The target was an SSB domain containing protein from Cucujiformia, or possibly one domain of it. The site lay across several of its strands and adjoining loops, a surface of mixed charged, polar and hydrophobic side chains.

Target sequence: MLRNLKPLRLIRQSSSTSTNEHETPKIEKTINSVQLLGRVGGDPQRKGSEEHPMVTFSLATHTNYRYESGQFLQRTEWHRVICFKPGLRETIMNFLKKGQRVHVSGRITYGEITGEDGKTKTTTAITADDIIFFQSTTQ

Starting design, a 93-residue minibinder with three helices: QNYDKEKIREGLRELYDDAEDYAVYLSAGPDVNVQDYINDFKRNLRRIEKKYGKYIGRFLRNVMKRLDKVKSRDEFKKFLSELQEEVEELLSQ

Modelled complex:
């Protein structure tokens, strides 16, 4: 029956530790949260294995720039969205369509591949936890 | 000019995007048999061939032959990286 709690040092307290054998390891709190509002670039695709399926789609957002010359430029950024969550995967496959406006909440995740020289190449995706549809697909 | 060239680019972009999807999947899905991912990527290649085979079919057949030789997770990661580099080069033309 031992608990191994280490106090959080960020606040510089001299605090007593609890002694309890069910104590979990000290876990530092972090946040990985992304929200995107944009338009779907193409119909979603089901990929992966039967046991570990995923659903993917692209989402476009815009950034507007105004230069000192008076020139205006709009840049479109394409985000890879991947969904592993079972209920949400089926909702996406059944209702999401190209061009639809959606809000995606989730987390940024990374993929890793190995190049010719053994050097690691990194790619990114937004792993979706929730999607809000702005069109009539939910009516 | 120009409808064929656009269709070539569309097919290559889909292939690039598929490779990125699987790179993320390999990192985020720890306990899956890599052969299942390889088989599913082969299905995606066939899907792209149905849509774009007229334009990039020779390239896709070459990619499929190389994929048939891939057996391990490390080999698949290398395959995906090489595929993306080839596609980037083709798109730069």
């Amino acid at each position: 029956m031992l608990r191994n709690l280490k106090p959080l040092r960020l606040i510089r307290q001299s605090s007593s530790t609890s002694t309890n054998e069910h104590e979990t390891p000290k876990i530092e709190k972090t946040i990985n949260s992304v929200q995107l509002l944009g338009r779907v670039g193409g119909d979603p695709q089901r990929k992966g294995s039967e046991e570990h399926p995923m659903v993917t789609f692209s989402l476009a957002t815009h950034t507007n720039y105004r230069y000192e010359s008076g020139q205006f430029l709009q840049r479109t950024e394409w985000h890879r969205v991947i969904c592993f969550k079972p209920g949400l995967r089926e909702t996406i496959m059944n209702f999401l369509k190209k061009g639809q406006r959606v809000h995606v909440s989730g987390r940024i995740t990374y993929g890793e591949i190995t190049g010719e020289d053994g050097k690691t190449k990194t790619t990114t995706a937004i792993t979706a936890d929730d999607i809000i549809f702005f069109q009539s697909t939910t009516q | 000019q120009n409808y064929d060239k656009e269709k070539i680019r569309e097919g290559l972009r889909e292939l690039y995007d598929d490779a990125e999807d699987y790179a993320v999947y390999l990192s985020a899905g720890p306990d899956v048999n890599v052969q299942d991912y390889i088989n599913d990527f082969k299905r995606n290649l066939r899907r792209i061939e149905k849509k774009y085979g007229k334009y990039i079919g020779r390239f896709l057949r070459n990619v499929m032959k190389r994929l048939d030789k891939v057996k391990s997770r490390d080999e698949f990661k290398k395959f995906l990286s090489e595929l993306q580099e080839e596609v980037e080069e083709l798109l730069s033309q």

All structures and outcomes here were computed, and none was measured. Each trial made substitutions in the parent, the best binder so far, which changed only when a variant outperformed it.

## Trial 1

Arginine 13 to tyrosine with valine 24 to tryptophan left predicted affinity about the same, and the parent stayed. Neither residue at 13 made steady target contact. In helix 1, Trp24 kept valine's packing on target Ile82 and Ala125, lost Gly111 and reached Phe84, Thr109, Tyr110 and Thr123. The wider contact brought no net benefit.

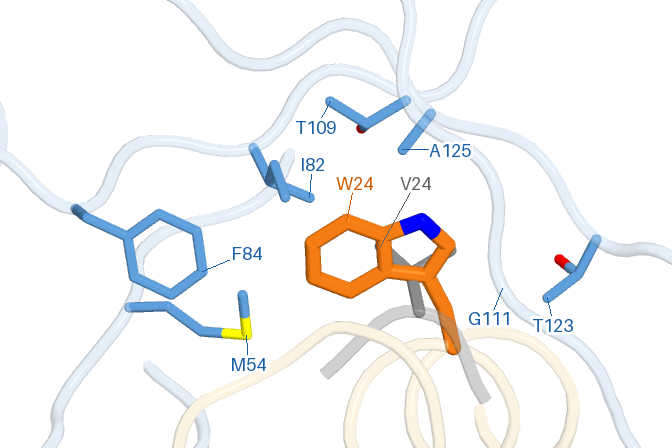
Valine 24 to tryptophan near target Ile82, Phe84 and Ala125, with the old side chain gray, the new one orange and target residues blue. Throughout, dashed lines are the polar contacts of just the one model drawn; some don't hold up in repeat predictions, and the text doesn't count them.

## Trial 2

Serine 81 to asparagine made no appreciable difference by the score and was not kept. This helix 3 position still packed on target Ile113 and now also touched Gly115, suggesting room for a slightly larger polar side chain.

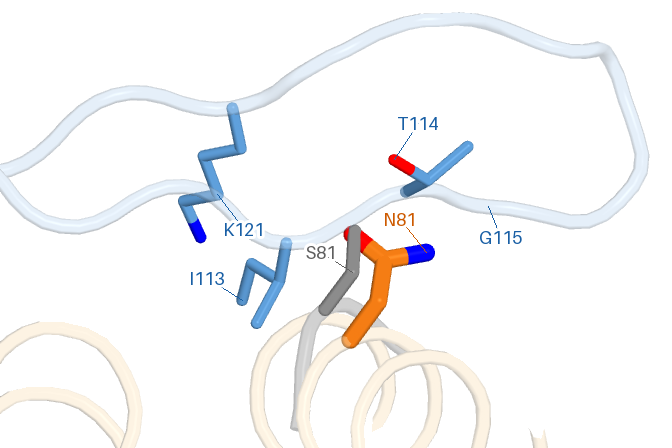
Serine 81 to asparagine beside target Ile113 and Gly115.

## Trial 3

Aspartate 21 to glutamine with lysine 77 to threonine was predicted to impair binding severely and was dropped. The variant could not be placed reliably on the target. Asp21 had formed salt bridges with target Lys47 and Arg80 and a hydrogen bond to Thr56, whereas Lys77 only grazed the target. Losing the charge at 21 was the likelier cause, though it was not isolated.

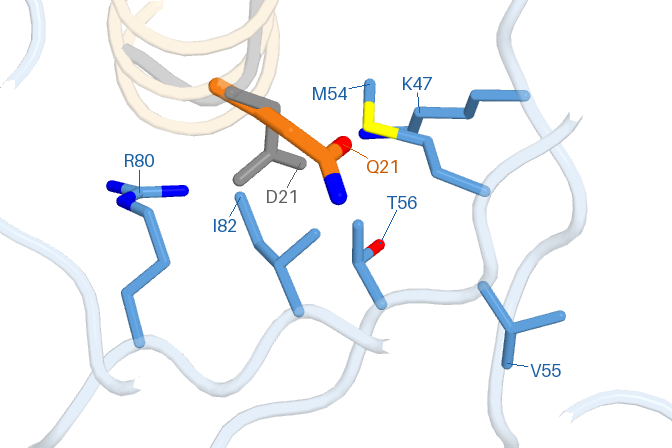
Aspartate 21 to glutamine, overlaid on the parent's pose, near target Lys47, Thr56 and Arg80.

## Trial 4

With glutamate 20 to threonine and serine 27 to lysine, predicted affinity increased greatly, making this the new parent. Thr20 gave up a salt bridge to target Arg80 but kept its packing there and gained a hydrogen bond to Thr123. Lys27 replaced serine's hydrogen bond to the backbone of target Glu112 with a salt bridge to its side chain. Either helix 1 substitution could have driven the gain.

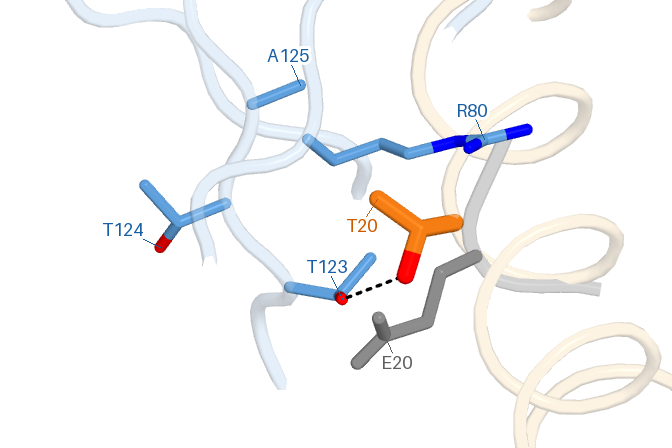
Glutamate 20 to threonine beside target Arg80 and Thr123.

## Trial 5

Threonine 20 to asparagine with lysine 77 to isoleucine was inferior by the score and was set aside. Asn20 still hydrogen-bonded to target Thr123 and added a bond to the Thr124 backbone, but stopped packing on Arg80. Ile77 packed on target Ile113 and Thr114. Elsewhere, binder Asp17 lost its bond to target Ser58, so the new contacts may have cost existing ones.

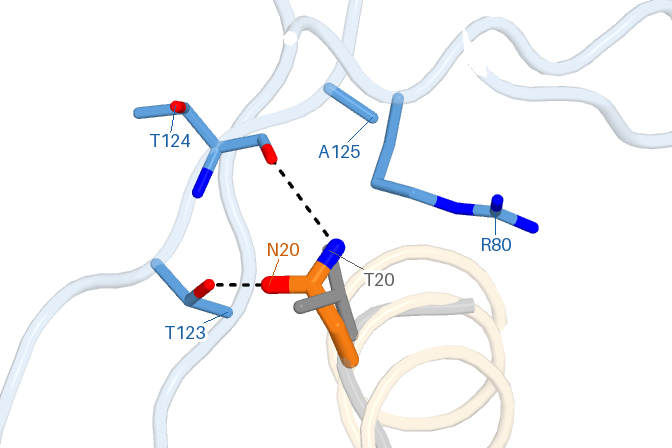
Threonine 20 to asparagine near target Arg80, Thr123 and Thr124.

## Trial 6

Lysine 27 to threonine with asparagine 44 to histidine was predicted to improve binding, and both were carried forward. Thr27 traded the salt bridge for a hydrogen bond to the backbone of target Glu112 and also packed on Gly111. In helix 2, His44 kept the packing on target Lys47 and added a bond to the Arg46 backbone. Their shares were not separated, but the salt bridge appeared dispensable.

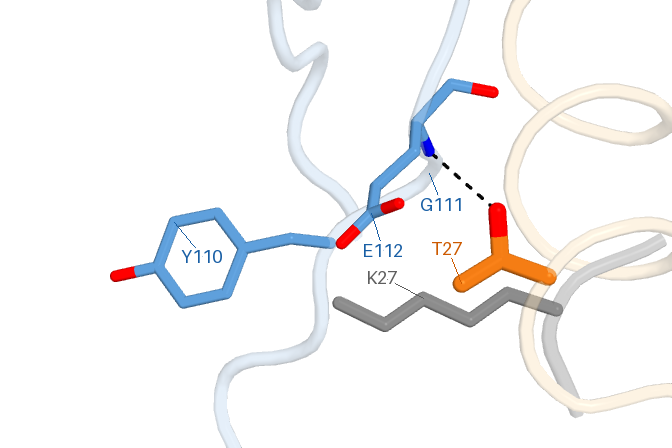
Lysine 27 to threonine beside target Gly111 and Glu112.

## Trial 7

The pair aspartate 21 to glutamate and alanine 23 to glutamine was far inferior by the score and was discarded. No dependable binding arrangement emerged. Glutamate kept the charge that had paired with target Lys47 and Arg80, but its extra length may have misplaced it. Glutamine could equally have crowded target Gly111, where the small Ala23 had rested.

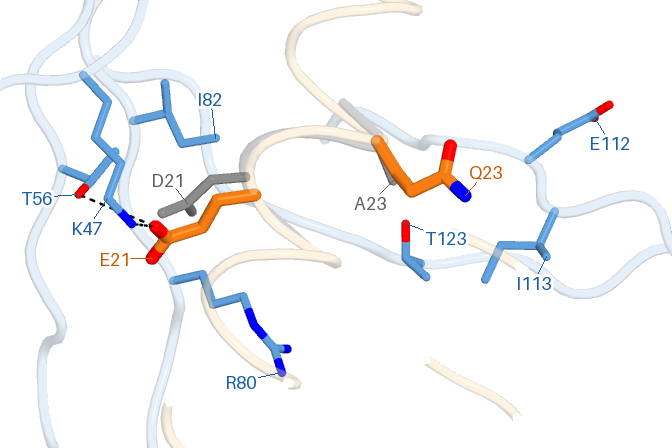
Aspartate 21 to glutamate and alanine 23 to glutamine near target Lys47, Thr56, Arg80 and Ile113.

## Trial 8

After glutamine 1 to aspartate and threonine 20 to methionine, predicted affinity decreased sharply, and the parent stood. Position 1 had no steady target contact in either form, pointing to position 20. Methionine packed on target Arg80 and Thr123 but lacked the hydroxyl that had bonded to Thr123. Binder Asp17 also lost contacts with target Ser58 and Arg80.

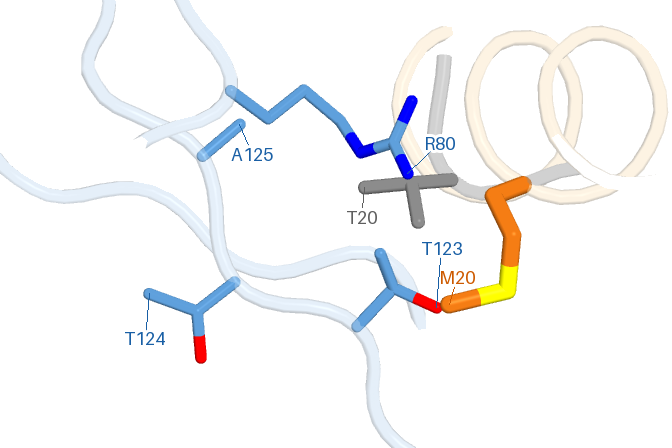
Threonine 20 to methionine near target Arg80 and Thr123.

## Trial 9

Aspartate 40 to glycine was predicted to impair binding greatly and was not kept. From helix 2, Asp40 had packed on target Gly48 and hydrogen-bonded to its backbone, while glycine hardly reached it. Binder Asp17 and Thr20 lost hydrogen bonds too, suggesting that this anchor helped position the whole binder. Glycine also tends to loosen helices.

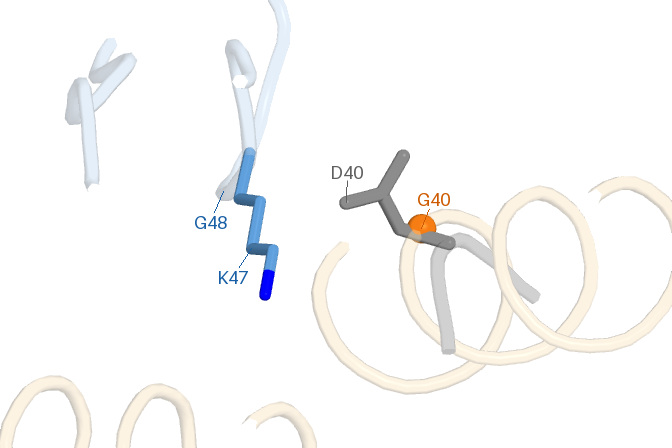
Aspartate 40 to glycine beside target Lys47 and Gly48.

## Trial 10

Aspartate 18 to tryptophan caused a large decrease in predicted affinity, leaving the parent in place. The complex had no trustworthy geometry. Asp18 had formed a salt bridge with target Lys47, and a bulky, uncharged ring probably suited that positive patch poorly.

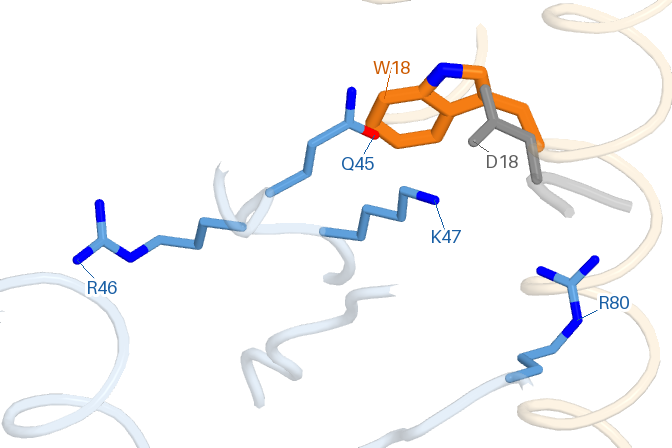
Aspartate 18 to tryptophan near target Lys47 and Arg80.

## Trial 11

Aspartate 18 to glutamate with lysine 77 to arginine was level with the parent by the score and did not replace it. Glu18 preserved the salt bridge to target Lys47. Arg77, like lysine, packed on target Ile113 and bonded backbone to backbone with Thr114. Both positions seemed to accept a like-charged replacement.

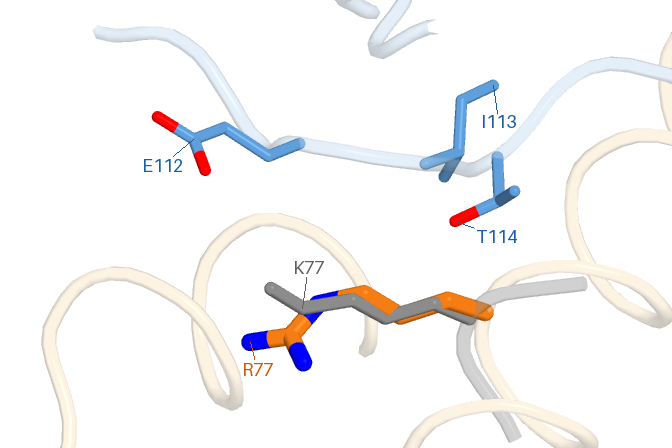
Lysine 77 to arginine beside target Ile113 and Thr114.

## Trial 12

Serine 81 to asparagine, now on the updated parent, again left predicted affinity essentially unchanged, so serine remained. Both residues packed on target Ile113 and Thr114 and bonded to the Thr114 backbone. Asparagine's extra hydrogen bond to target Lys121 brought no evident reward.

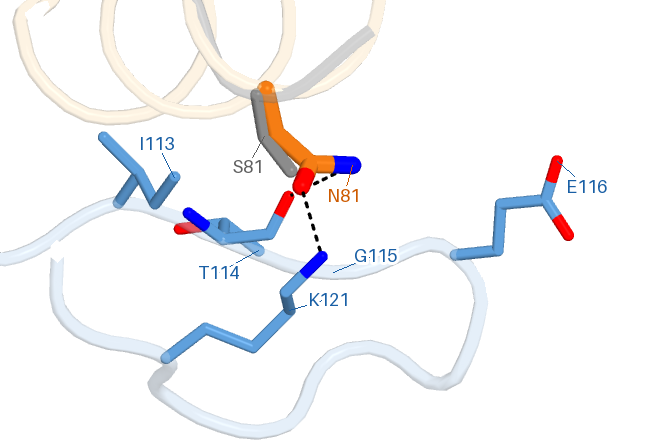
Serine 81 to asparagine near target Ile113, Thr114 and Lys121.

## Trial 13

Predicted affinity decreased with aspartate 21 to tyrosine and glutamate 85 to aspartate, and neither was retained. Tyr21 packed broadly and bonded to the backbone of target Phe57, but forfeited the salt bridges to Lys47 and Arg80 and the bond to Thr56. Asp85 kept the salt bridge to target Lys121 and eased a like-charge approach to Glu116. Tyrosine's packing probably offset only part of aspartate's lost polar contacts.

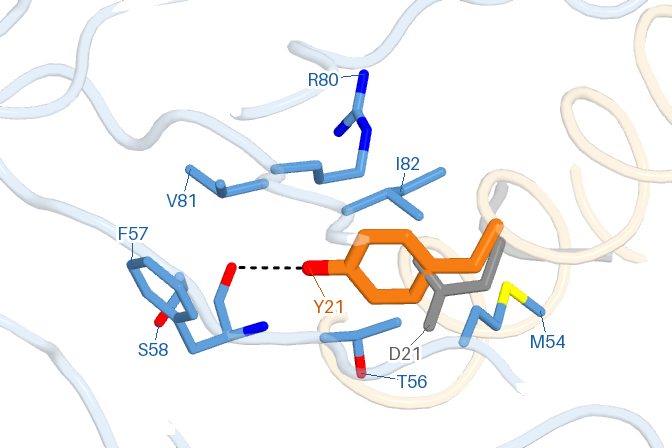
Aspartate 21 to tyrosine among target Met54, Thr56, Phe57, Arg80 and Ile82.

## Trial 14

Arginine 43 to lysine with arginine 47 to phenylalanine neither improved nor impaired predicted binding noticeably, and the parent stayed. In helix 2, binder Arg43 had bonded to the backbone of target Arg46. Binder Arg47 had packed on target Gln45 while sitting near the like-charged Lys47. Neither replacement made steady target contact.

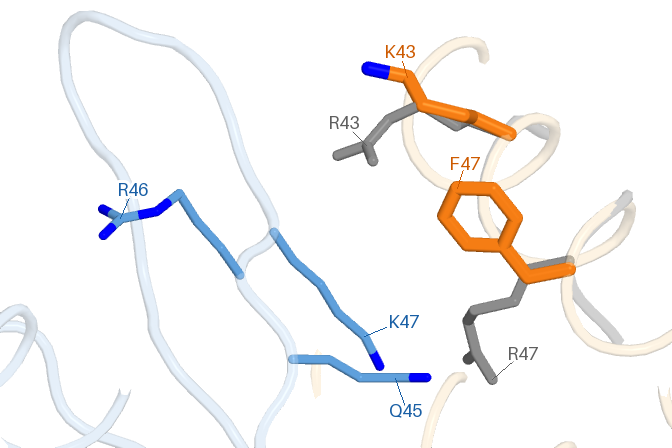
Arginine 43 to lysine and arginine 47 to phenylalanine near target Gln45, Arg46 and Lys47.

## Trial 15

Arginine 43 to lysine alone was also comparable by the score and was not adopted. The bond to the backbone of target Arg46 again disappeared, implying that it mattered little and that the previous pair had hidden no large opposing effects.

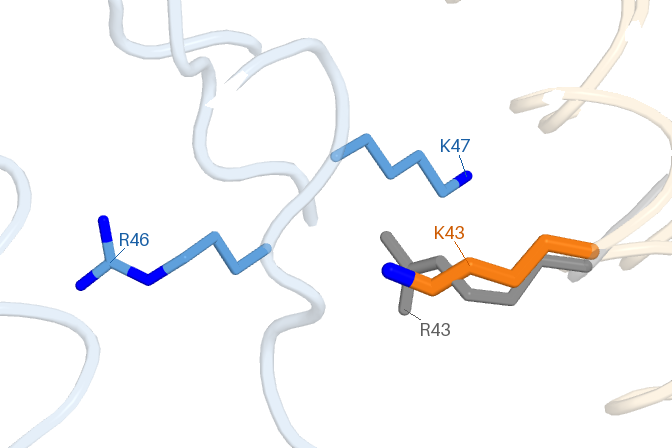
Arginine 43 to lysine beside target Arg46 and Lys47.

## Trial 16

Aspartate 17 to phenylalanine increased predicted affinity and was kept. Asp17 had hydrogen-bonded to target Ser58 and formed a salt bridge with Arg80. Phe17 instead packed on target Ser58, Trp78, His79 and Arg80, a surface whose aromatic and flat groups plausibly suited a ring. Binder Asp18 took up a salt bridge with target Arg80, perhaps replacing the lost one.

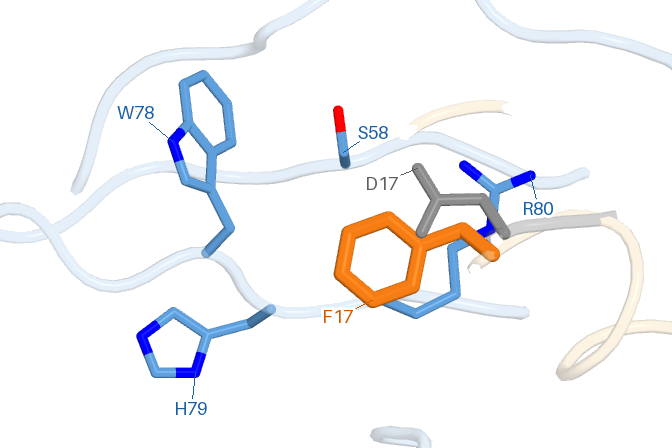
Aspartate 17 to phenylalanine against target Ser58, Trp78, His79 and Arg80.

## What the predictions favored

The best design, far superior to the start by the score, carried Phe17, Thr20, Thr27 and His44.

Its sequence: QNYDKEKIREGLRELYFDATDYAVYLTAGPDVNVQDYINDFKRHLRRIEKKYGKYIGRFLRNVMKRLDKVKSRDEFKKFLSELQEEVEELLSQ

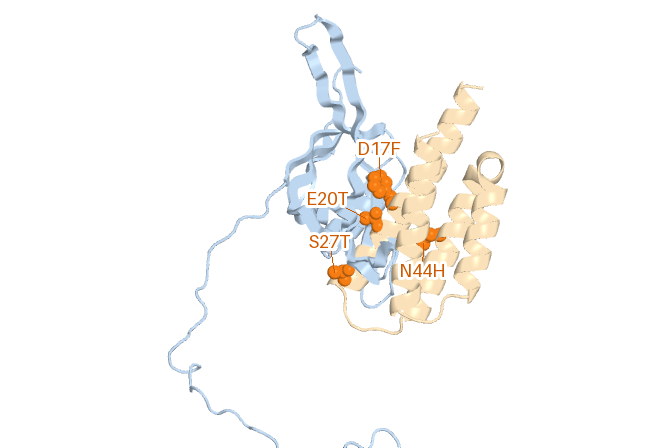
The final complex, with the target pale blue, the binder pale orange and side chains that differ from the start as orange spheres.

Helix 1 carried most of the modelled interface. The predictions favored an aromatic ring at 17 against target Trp78 and Arg80, an acid at 18, and aspartate at 21 facing target Lys47, Thr56 and Arg80. Threonine was preferred at 20, by target Thr123, and at 27, by the Glu112 backbone, although both arrived in paired substitutions. Binder Val24 and Tyr25 supplied hydrophobic packing around target Ile82, Phe84 and Met54, with Tyr25 never varied. Helix 2 held the target's backbone through Asp40 and His44, while helix 3 lay on target Ile113 and Thr114.

The predictions argued against tryptophan at 18 and glycine at 40 and, less directly, against replacing Asp21 or putting methionine or asparagine at 20. Positions 43, 47 and 81 tolerated the substitutions tried, and added contacts alone did not reliably improve predicted binding.